A phenylalanine in the last helix of the Impact N-terminal domain-containing protein from Rhodobacterales marked one side of the site studied here, which ran across neighbouring strands to a set of short loops. The binder was a nanobody of 126 residues. Nothing here was measured: structures and outcomes alike are predictions.

Target sequence: MRQLTGIVSDRGSKYAVSGGPAASREEVDAFLKDLKRDKKFAKATHNTWAVLLPDGTPLKGDDGEAGAGMVIVRMLERAELTGQLIVVTRWYGGKHLGGDRFRHVQTCVSEWLDSFAD

Starting nanobody: QVQLQESGGGLVQAGGSLTLSCAVSGLTSSKFTVGWFRQAPGKEREFVAAIIWSSGSTYYTDSVKGRFTISRDNAKNTVFLQMNSLKPEDTAVYYCAAIYSTSERLLSRAKAYWYWGQGTQVTVSS

Predicted structure:
């Protein structure tokens, strides 16, 4: 599991991104269980996730951030990246973000994808 | 489970040739890339060559173009790196790696690869 923290801080909300290999629903469930062994992530407001399975089948979970899983799916499709689970974690800061909540998800996924650069 | 096993490393004189093999198992889709990376002592791991399994398209770092050839054998689930005209600067541990992607943007990025072999030493003496 690779994690990037402190990606976004906006109106008290904080974001992190986690990722790693997952090639089946069972591996997704194991990854999410492992992530939530850290109480900070278990107590997060949202652990929104998505993966494209190796055959191209999308799996996602909004975890209460409606529509955000599909944002991740679309970005993985554009990157042609399968077998990698991405989890965008949000800790709610007490103020609603409106449309910026999707922009911040995009920022987290972009930072994840850019992290492959040397 | 995805496994990669390198073989074929060894000691060779400058100007010589060597063939590396990478046996790949446990992949559940043909939409993957196998890459070769190398790491010399005190240096960062660098991209050498890659092959997109489904298309057979190949890619090389500039310093090995014309000397190294990457190929695959579908029946054996094996990727080969033929290394000719070897130079002392080719001395390194060579790693094969795999990623579920056919993207040309990712294939040279070591950090994008999740599945790695243990490496095989190649030593080129002057």

Numbering is sequential along each chain and follows no antibody scheme. At the start, the nanobody's CDR3 loop gathered Leu106, Arg109, Lys111 and Ala112 around the target's Phe116. Its Trp114 lay across the target's strands at Gly19, Gly20, Pro21 and Gln84, and its Tyr100 and the CDR1 residue Ser29 met the target's Pro54. Every mutation was in the nanobody, and each round was made from the running best and compared with it.

## Round 1: position 101

Serine 101 in CDR3, which hydrogen-bonded to the backbone of the target's Glu80, was changed to glycine. Predicted affinity was higher, and the variant became the running best.

Gly101 only grazed the target's Thr82, but contacts shifted around it. In CDR1, Thr28 gained a hydrogen bond to the target's Glu27, and Lys31 settled against the target's Pro54 and Asp55. The nanobody's Ser29 lost its hydrogen bond to Pro54, and its Tyr100 lost those to Thr82. Glycine's small size and backbone freedom probably allowed a better overall seating.

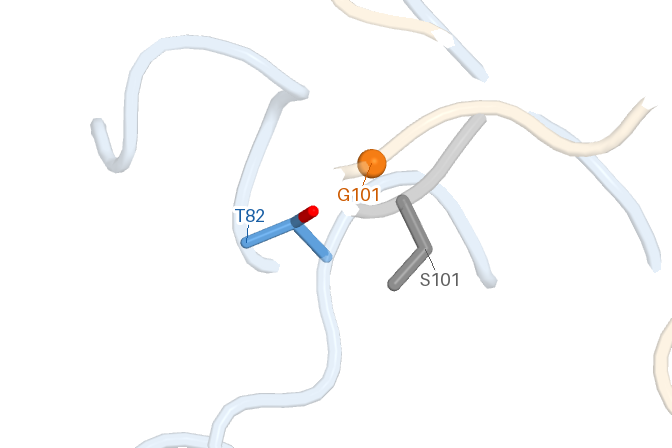
Serine 101 to glycine near the target's Thr82, with the old binder laid onto the new pose, the old side chain gray, the new residue orange and the target's residues blue. Throughout, dashed lines are the polar contacts of just the one model drawn; the description keeps to bonds found in a majority of the models.

## Round 2: positions 99 and 102

Isoleucine 99 was changed to leucine and threonine 102 to glycine, both in CDR3. The isoleucine had no lasting contact with the target, and the threonine just brushed its Thr82. The pair brought a predicted gain and was carried forward.

Neither new residue touched the target consistently, so contacts did not explain the result. An effect on the loop's shape was plausible, though this round could not assign it to either mutation.

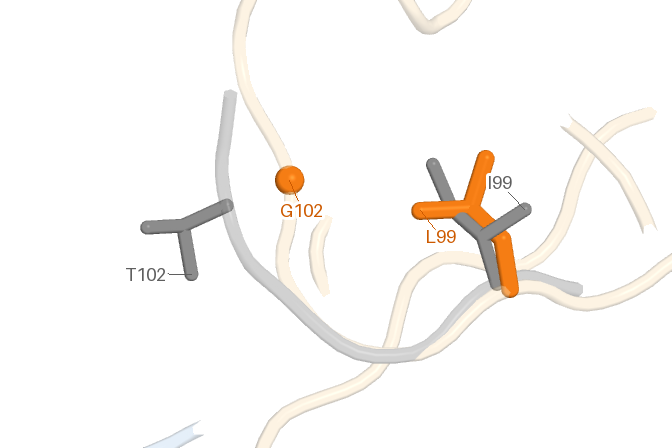
Threonine 102 to glycine and isoleucine 99 to leucine, with no target residue close enough to be drawn.

## Round 3: positions 109 and 112

Two CDR3 residues that rested against the target's Phe116 were changed: arginine 109 to lysine and alanine 112 to valine. The predicted effect was positive, and both joined the running best.

Lys109 and Val112 each kept the contact with Phe116, and the valine's backbone hydrogen-bonded to the target's Gln84, as the alanine's had in the starting design. The nanobody's Leu106 moved from Phe116 to the target's Leu81. Valine may have offered the aromatic ring more nonpolar surface, but its share of the gain was not isolated.

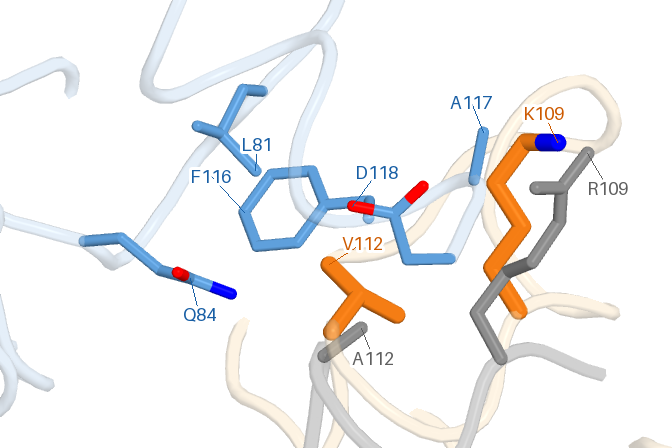
Alanine 112 to valine and arginine 109 to lysine, with the target's Leu81, Gln84 and Phe116.

## Round 4: positions 30 and 102

Serine 30 in CDR1 was changed to glycine, and glycine 102 back to threonine. The serine made no regular contact, whereas the glycine's backbone by now hydrogen-bonded to the target's Thr82. This variant scored below the running best and was dropped.

Gly30 also stayed clear of the target. Thr102 kept only a faint touch on Thr82, while the nanobody's Leu106 regained the target's Phe116. The missing hydrogen bond was the likeliest cause, although Gly30 could have contributed.

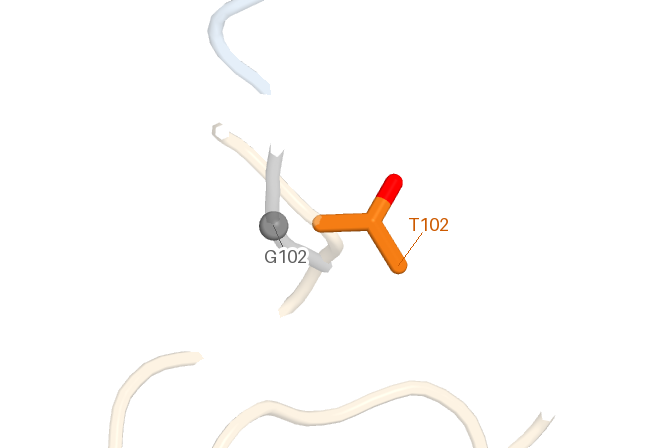
Glycine 102 to threonine, with no target residue near enough to appear.

## Round 5: positions 30 and 100

Serine 30 to glycine was now paired with tyrosine 100 to proline. Unlike the serine, the tyrosine was well engaged, lying against the target's Pro21, Ala23, Pro54 and Gly83. Predicted affinity was far lower, and neither mutation was kept.

The nanobody could not be placed reliably on the target, so no new contacts could be read. Suspicion fell mainly on removing the tyrosine's broad ring.

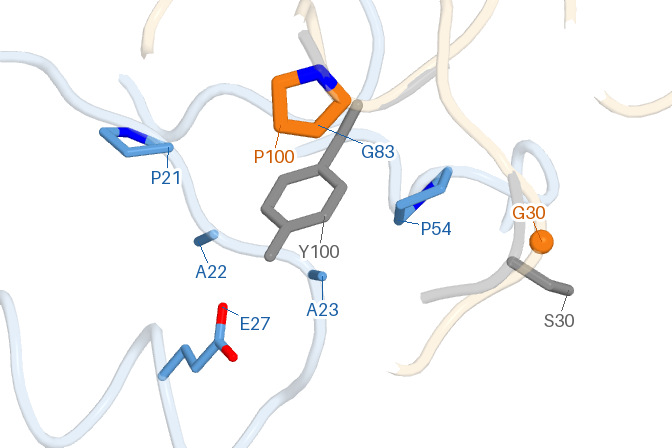
Tyrosine 100 to proline and serine 30 to glycine, laid onto the earlier design's pose, with the target's Pro21, Ala23, Pro54 and Gly83.

## Round 6: positions 101 and 115

Glycine 101 was changed to proline and tyrosine 115 to histidine. The glycine lightly touched the target's Pro54 and Thr82, and the tyrosine, at the end of CDR3, leaned on its Pro21. A large predicted loss followed, and the running best stood.

No dependable binding geometry emerged. Proline may have stiffened a stretch that needed freedom, or the smaller, more polar histidine may have covered Pro21 poorly.

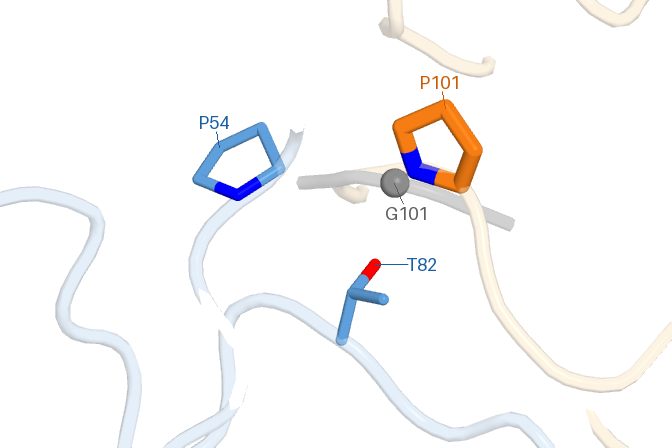
Glycine 101 to proline, with the target's Pro54 and Thr82.

## Round 7: position 100

Tyrosine 100 to proline was made alone, replacing the residue that spanned the target's Pro21, Ala23, Pro54 and Gly83. The variant scored far below the running best and was set aside.

Its placement was uncertain, showing that this mutation sufficed for a loss like that of round 5. Aromatic rings stack well on prolines and can lie close to small residues such as alanine and glycine. Pro100 probably could not reach across this patch, and it also constrained the backbone.

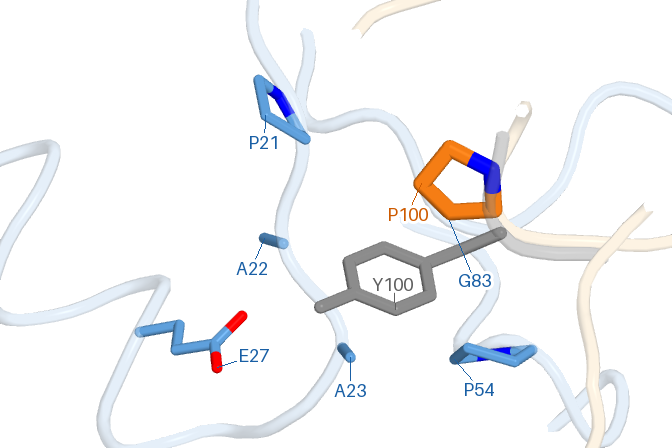
Tyrosine 100 to proline, laid onto the earlier design's pose, with the target's Pro21, Ala23, Pro54 and Gly83.

## Round 8: positions 100 and 102

Tyrosine 100 to proline was combined with glycine 102 to threonine, altering both the contact around the target's Pro54 and the residue bonded to its Thr82. The predicted effect was strongly negative, and the pair was discarded.

The model again settled on no clear arrangement. Pro100 alone could account for that, and Thr102 did not rescue it.

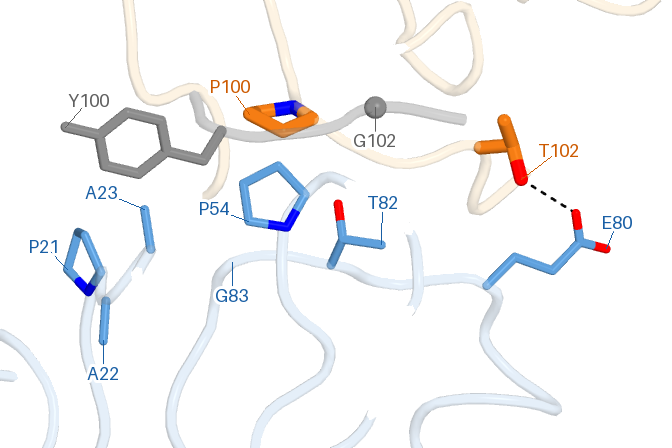
Tyrosine 100 to proline and glycine 102 to threonine, with the target's Pro21, Pro54, Thr82 and Gly83.

## Round 9: positions 29 and 115

Serine 29, which sat against the target's Pro54, was changed to glycine, and tyrosine 115, on its Pro21, to leucine. Predicted affinity was much lower, leaving the running best in place.

The modelled complex was too uncertain to interpret. Leucine is nonpolar but has no flat face to offer a proline, and glycine may have loosened CDR1; either could have been responsible.

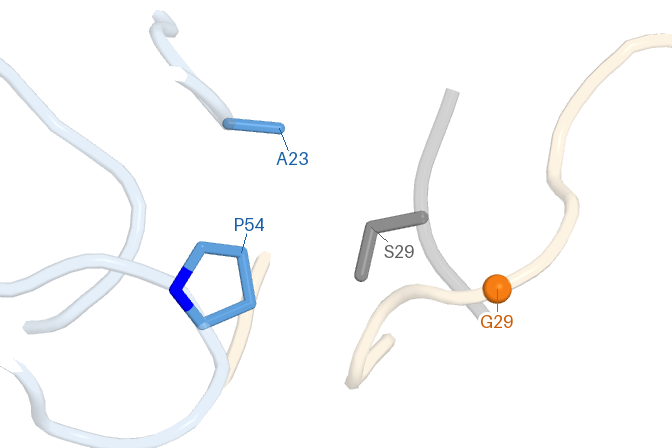
Serine 29 to glycine, laid onto the earlier design's pose, with the target's Ala23 and Pro54.

## Round 10: positions 100 and 115

Tyrosine 100 was changed to alanine and tyrosine 115 to asparagine. Both rings had touched the target's Pro21, and the first also reached its Ala23, Pro54 and Gly83. The result was a large predicted loss, and the tyrosines were retained.

No trustworthy pose was found. Since alanine lacks proline's backbone constraint, lost aromatic surface was the simpler explanation, though the two positions could not be separated.

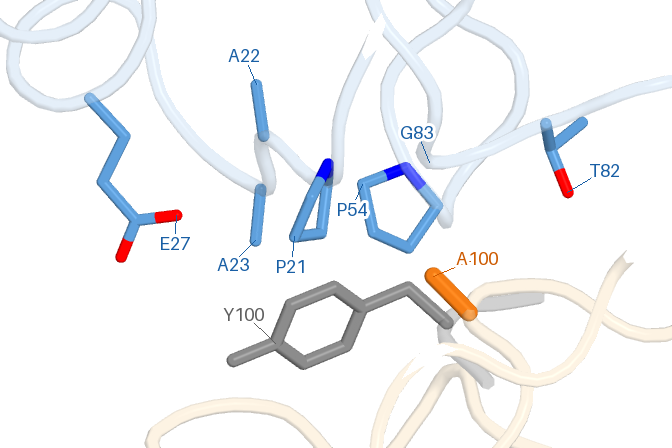
Tyrosine 100 to alanine, laid onto the earlier design's pose, with the target's Pro21, Ala23, Pro54 and Gly83.

## Round 11: positions 101 and 103

In CDR3, glycine 101 was changed to leucine and serine 103 to leucine. The glycine skimmed the target's Pro54 and Thr82, and the serine its Glu80. The variant scored well below the running best and went no further.

Its position on the target was unresolved. Bulky side chains may have crowded the target's loop, a reminder that a light contact need not mean spare room.

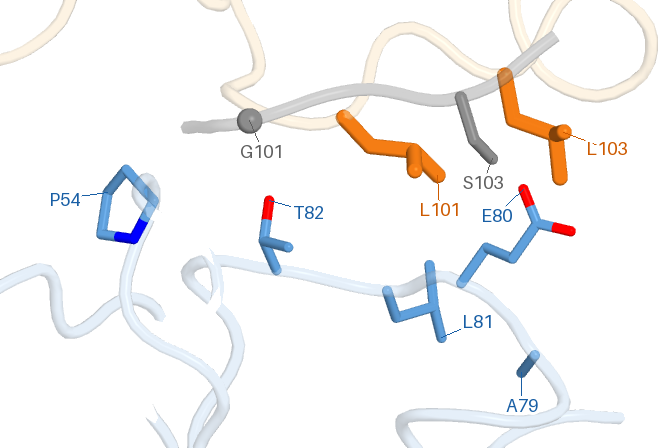
Glycine 101 to leucine and serine 103 to leucine, with the target's Pro54, Glu80 and Thr82.

## Round 12: position 102

Glycine 102, with its backbone hydrogen bond to the target's Thr82, was changed to threonine on its own. Predicted affinity was lower, so the glycine stayed.

Thr102 only brushed the target's Glu80 and Thr82, and the bond was gone. Its branched side chain probably hindered the close backbone approach that glycine allowed. This agreed with round 4 and suggested that Gly102 had contributed to the gain in round 2.

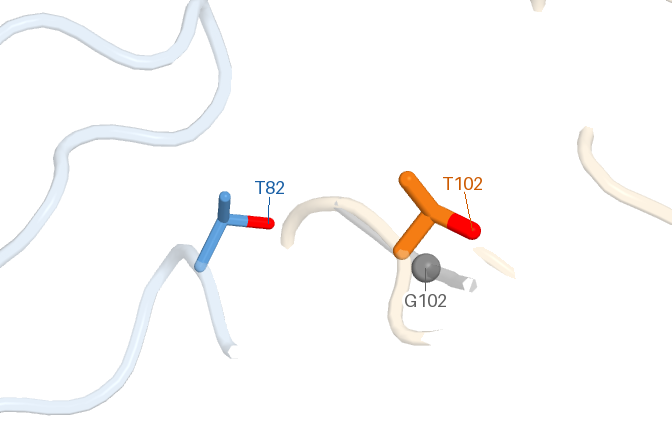
Glycine 102 to threonine, with the target's Thr82.

## Round 13: positions 28 and 106

Threonine 28, hydrogen-bonded to the target's Glu27, was changed to aspartate, and leucine 106, against its Leu81, to phenylalanine. The predicted effect was large and negative, and both were dropped.

Phe106 spread over the target's Ala79, Leu81 and Phe116, but Asp28 held no contact and the nanobody's Ser29 left the target's Pro54. Repulsion between the aspartate and Glu27 may have displaced CDR1, though the larger ring could also have shifted the nanobody.

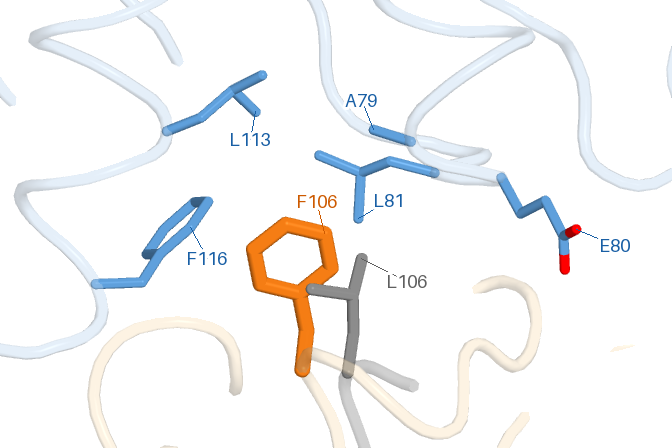
Leucine 106 to phenylalanine, with the target's Ala79, Leu81 and Phe116.

## Round 14: position 111

Lysine 111 in CDR3 was changed to leucine. The lysine lay along the target's Phe116 and Asp118, and its backbone hydrogen-bonded to the target's Arg2. The mutation gave a predicted loss and was not adopted.

Leu111 kept only the contact with Phe116. Lysine probably suited this spot because its long carbon chain could lie on the ring while its positive tip approached the acidic Asp118.

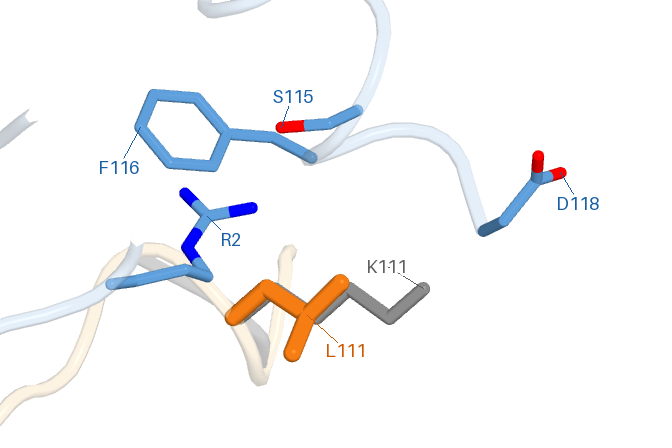
Lysine 111 to leucine, with the target's Arg2, Phe116 and Asp118.

## Round 15: positions 31 and 109

Lysine 31, against the target's Pro54 and Asp55, was changed to leucine, and lysine 109, against its Phe116, back to arginine. Predicted affinity was about the same, and the running best was kept.

Leu31 made the same contacts as the lysine, while Arg109 only grazed Phe116. The nanobody's Tyr100 regained a backbone hydrogen bond to the target's Thr82, and its Ser29 lost Pro54. A charge at position 31 seemed dispensable, unless opposing effects had cancelled.

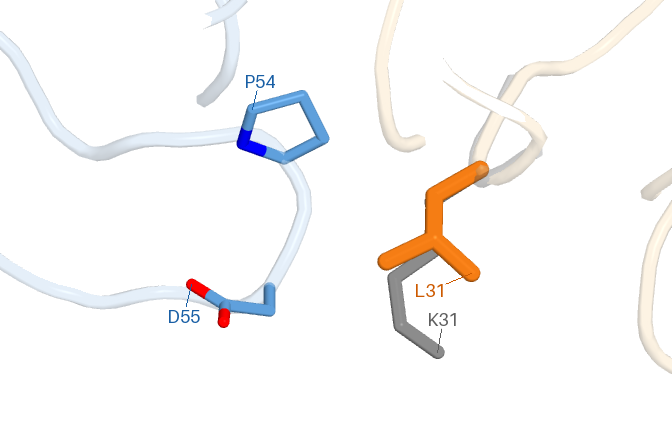
Lysine 31 to leucine, with the target's Pro54 and Asp55.

## Round 16: positions 100 and 109

Tyrosine 100, on the patch around the target's Pro21 and Pro54, was changed to methionine, and lysine 109, on its Phe116, to threonine. The pair scored far below the running best and was not carried forward.

The prediction gave no credible docking. Flexible methionine may have been a poor substitute for a flat ring, consistent with the other replacements there, but the shorter threonine may also have fallen short of Phe116.

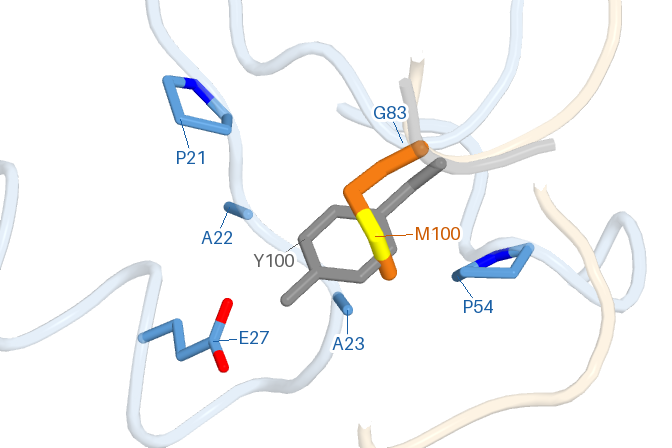
Tyrosine 100 to methionine, with the target's Pro21, Ala23, Pro54 and Gly83.

## Round 17: positions 105 and 112

In CDR3, arginine 105 was changed to tyrosine and valine 112 to isoleucine. The arginine lightly touched the target's Arg78, Ala79 and Glu80; the valine met its Phe116 and bonded through the backbone to its Gln84. Predicted affinity was markedly lower, and neither mutation was retained.

Tyr105 lay against Glu80, and Ile112 kept the Gln84 bond but traded Phe116 for the target's Leu81. The nanobody's Gly102 gained a backbone-to-backbone bond with the target's Thr82, and its Ser103 bonded to the Ala79 backbone and met Leu81. However, its Tyr100 lost the target's Pro21 and Gly83, and its Leu106 lost Leu81. Either mutation may have pushed the loop off packing that was worth more than the new bonds.

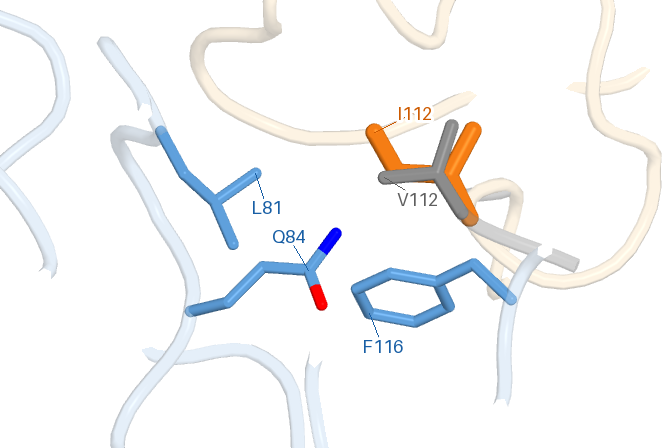
Valine 112 to isoleucine, with the target's Leu81, Gln84 and Phe116.

## Round 18: position 99

Leucine 99, in marginal contact with the target's Gln84, was changed to asparagine. The predicted effect was neutral, and the leucine remained.

Asn99 only skimmed the target's Thr82 and Gln84. With so little contact, the position appeared to tolerate polar and nonpolar side chains alike.

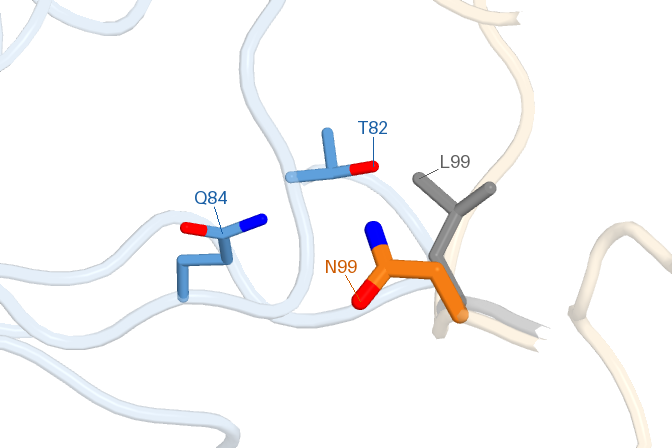
Leucine 99 to asparagine, with the target's Thr82 and Gln84.

## The design and the site

The best design overall came from round 3 and carried Leu99, Gly101, Gly102, Lys109 and Val112. Its predicted affinity was far higher than that of the starting nanobody, and its interface was modelled with confidence.

Final nanobody: QVQLQESGGGLVQAGGSLTLSCAVSGLTSSKFTVGWFRQAPGKEREFVAAIIWSSGSTYYTDSVKGRFTISRDNAKNTVFLQMNSLKPEDTAVYYCAALYGGSERLLSKAKVYWYWGQGTQVTVSS

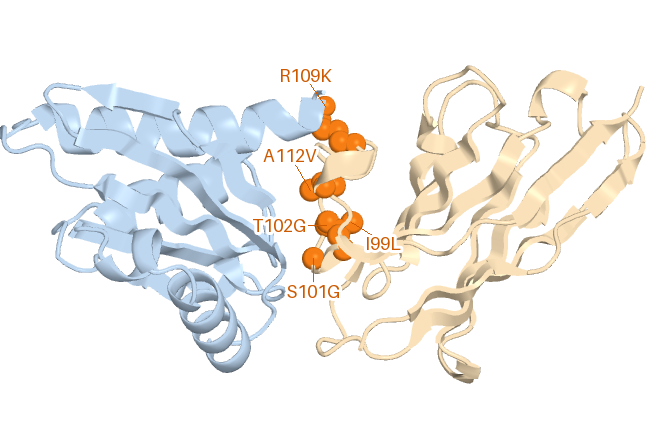
The whole final complex, with the target pale blue, the binder pale orange and the side chains that differ from the start as orange spheres.

The predictions favored a nanobody with aromatic rings on the target's patch of prolines and small residues: Tyr100 over Pro21, Ala23, Pro54 and Gly83, and Tyr115 on Pro21. Every variant lacking either ring showed a large predicted loss, although only Tyr100 was changed alone. The nanobody's Trp114 covered the target's strands and reached its Trp112, but was never varied.

Beside the target's Thr82, the predictions favored glycines at nanobody positions 101 and 102. Around the target's Phe116, they favored a compact nonpolar residue at 112, with its backbone bonded to the target's Gln84, and long basic side chains at 109 and 111, the latter reaching the target's Asp118. The nanobody's Leu106 on the target's Leu81, and Thr28 bonded to its Glu27, completed the rim, while positions 31 and 99 appeared tolerant.

The predictions disfavored proline at nanobody position 100, threonine at 102 and leucine at 111. On the weaker evidence of paired mutations, they also argued against bulk or rigidity at 101 and 103, an acid facing the target's Glu27, and larger side chains that add contacts at the expense of existing packing.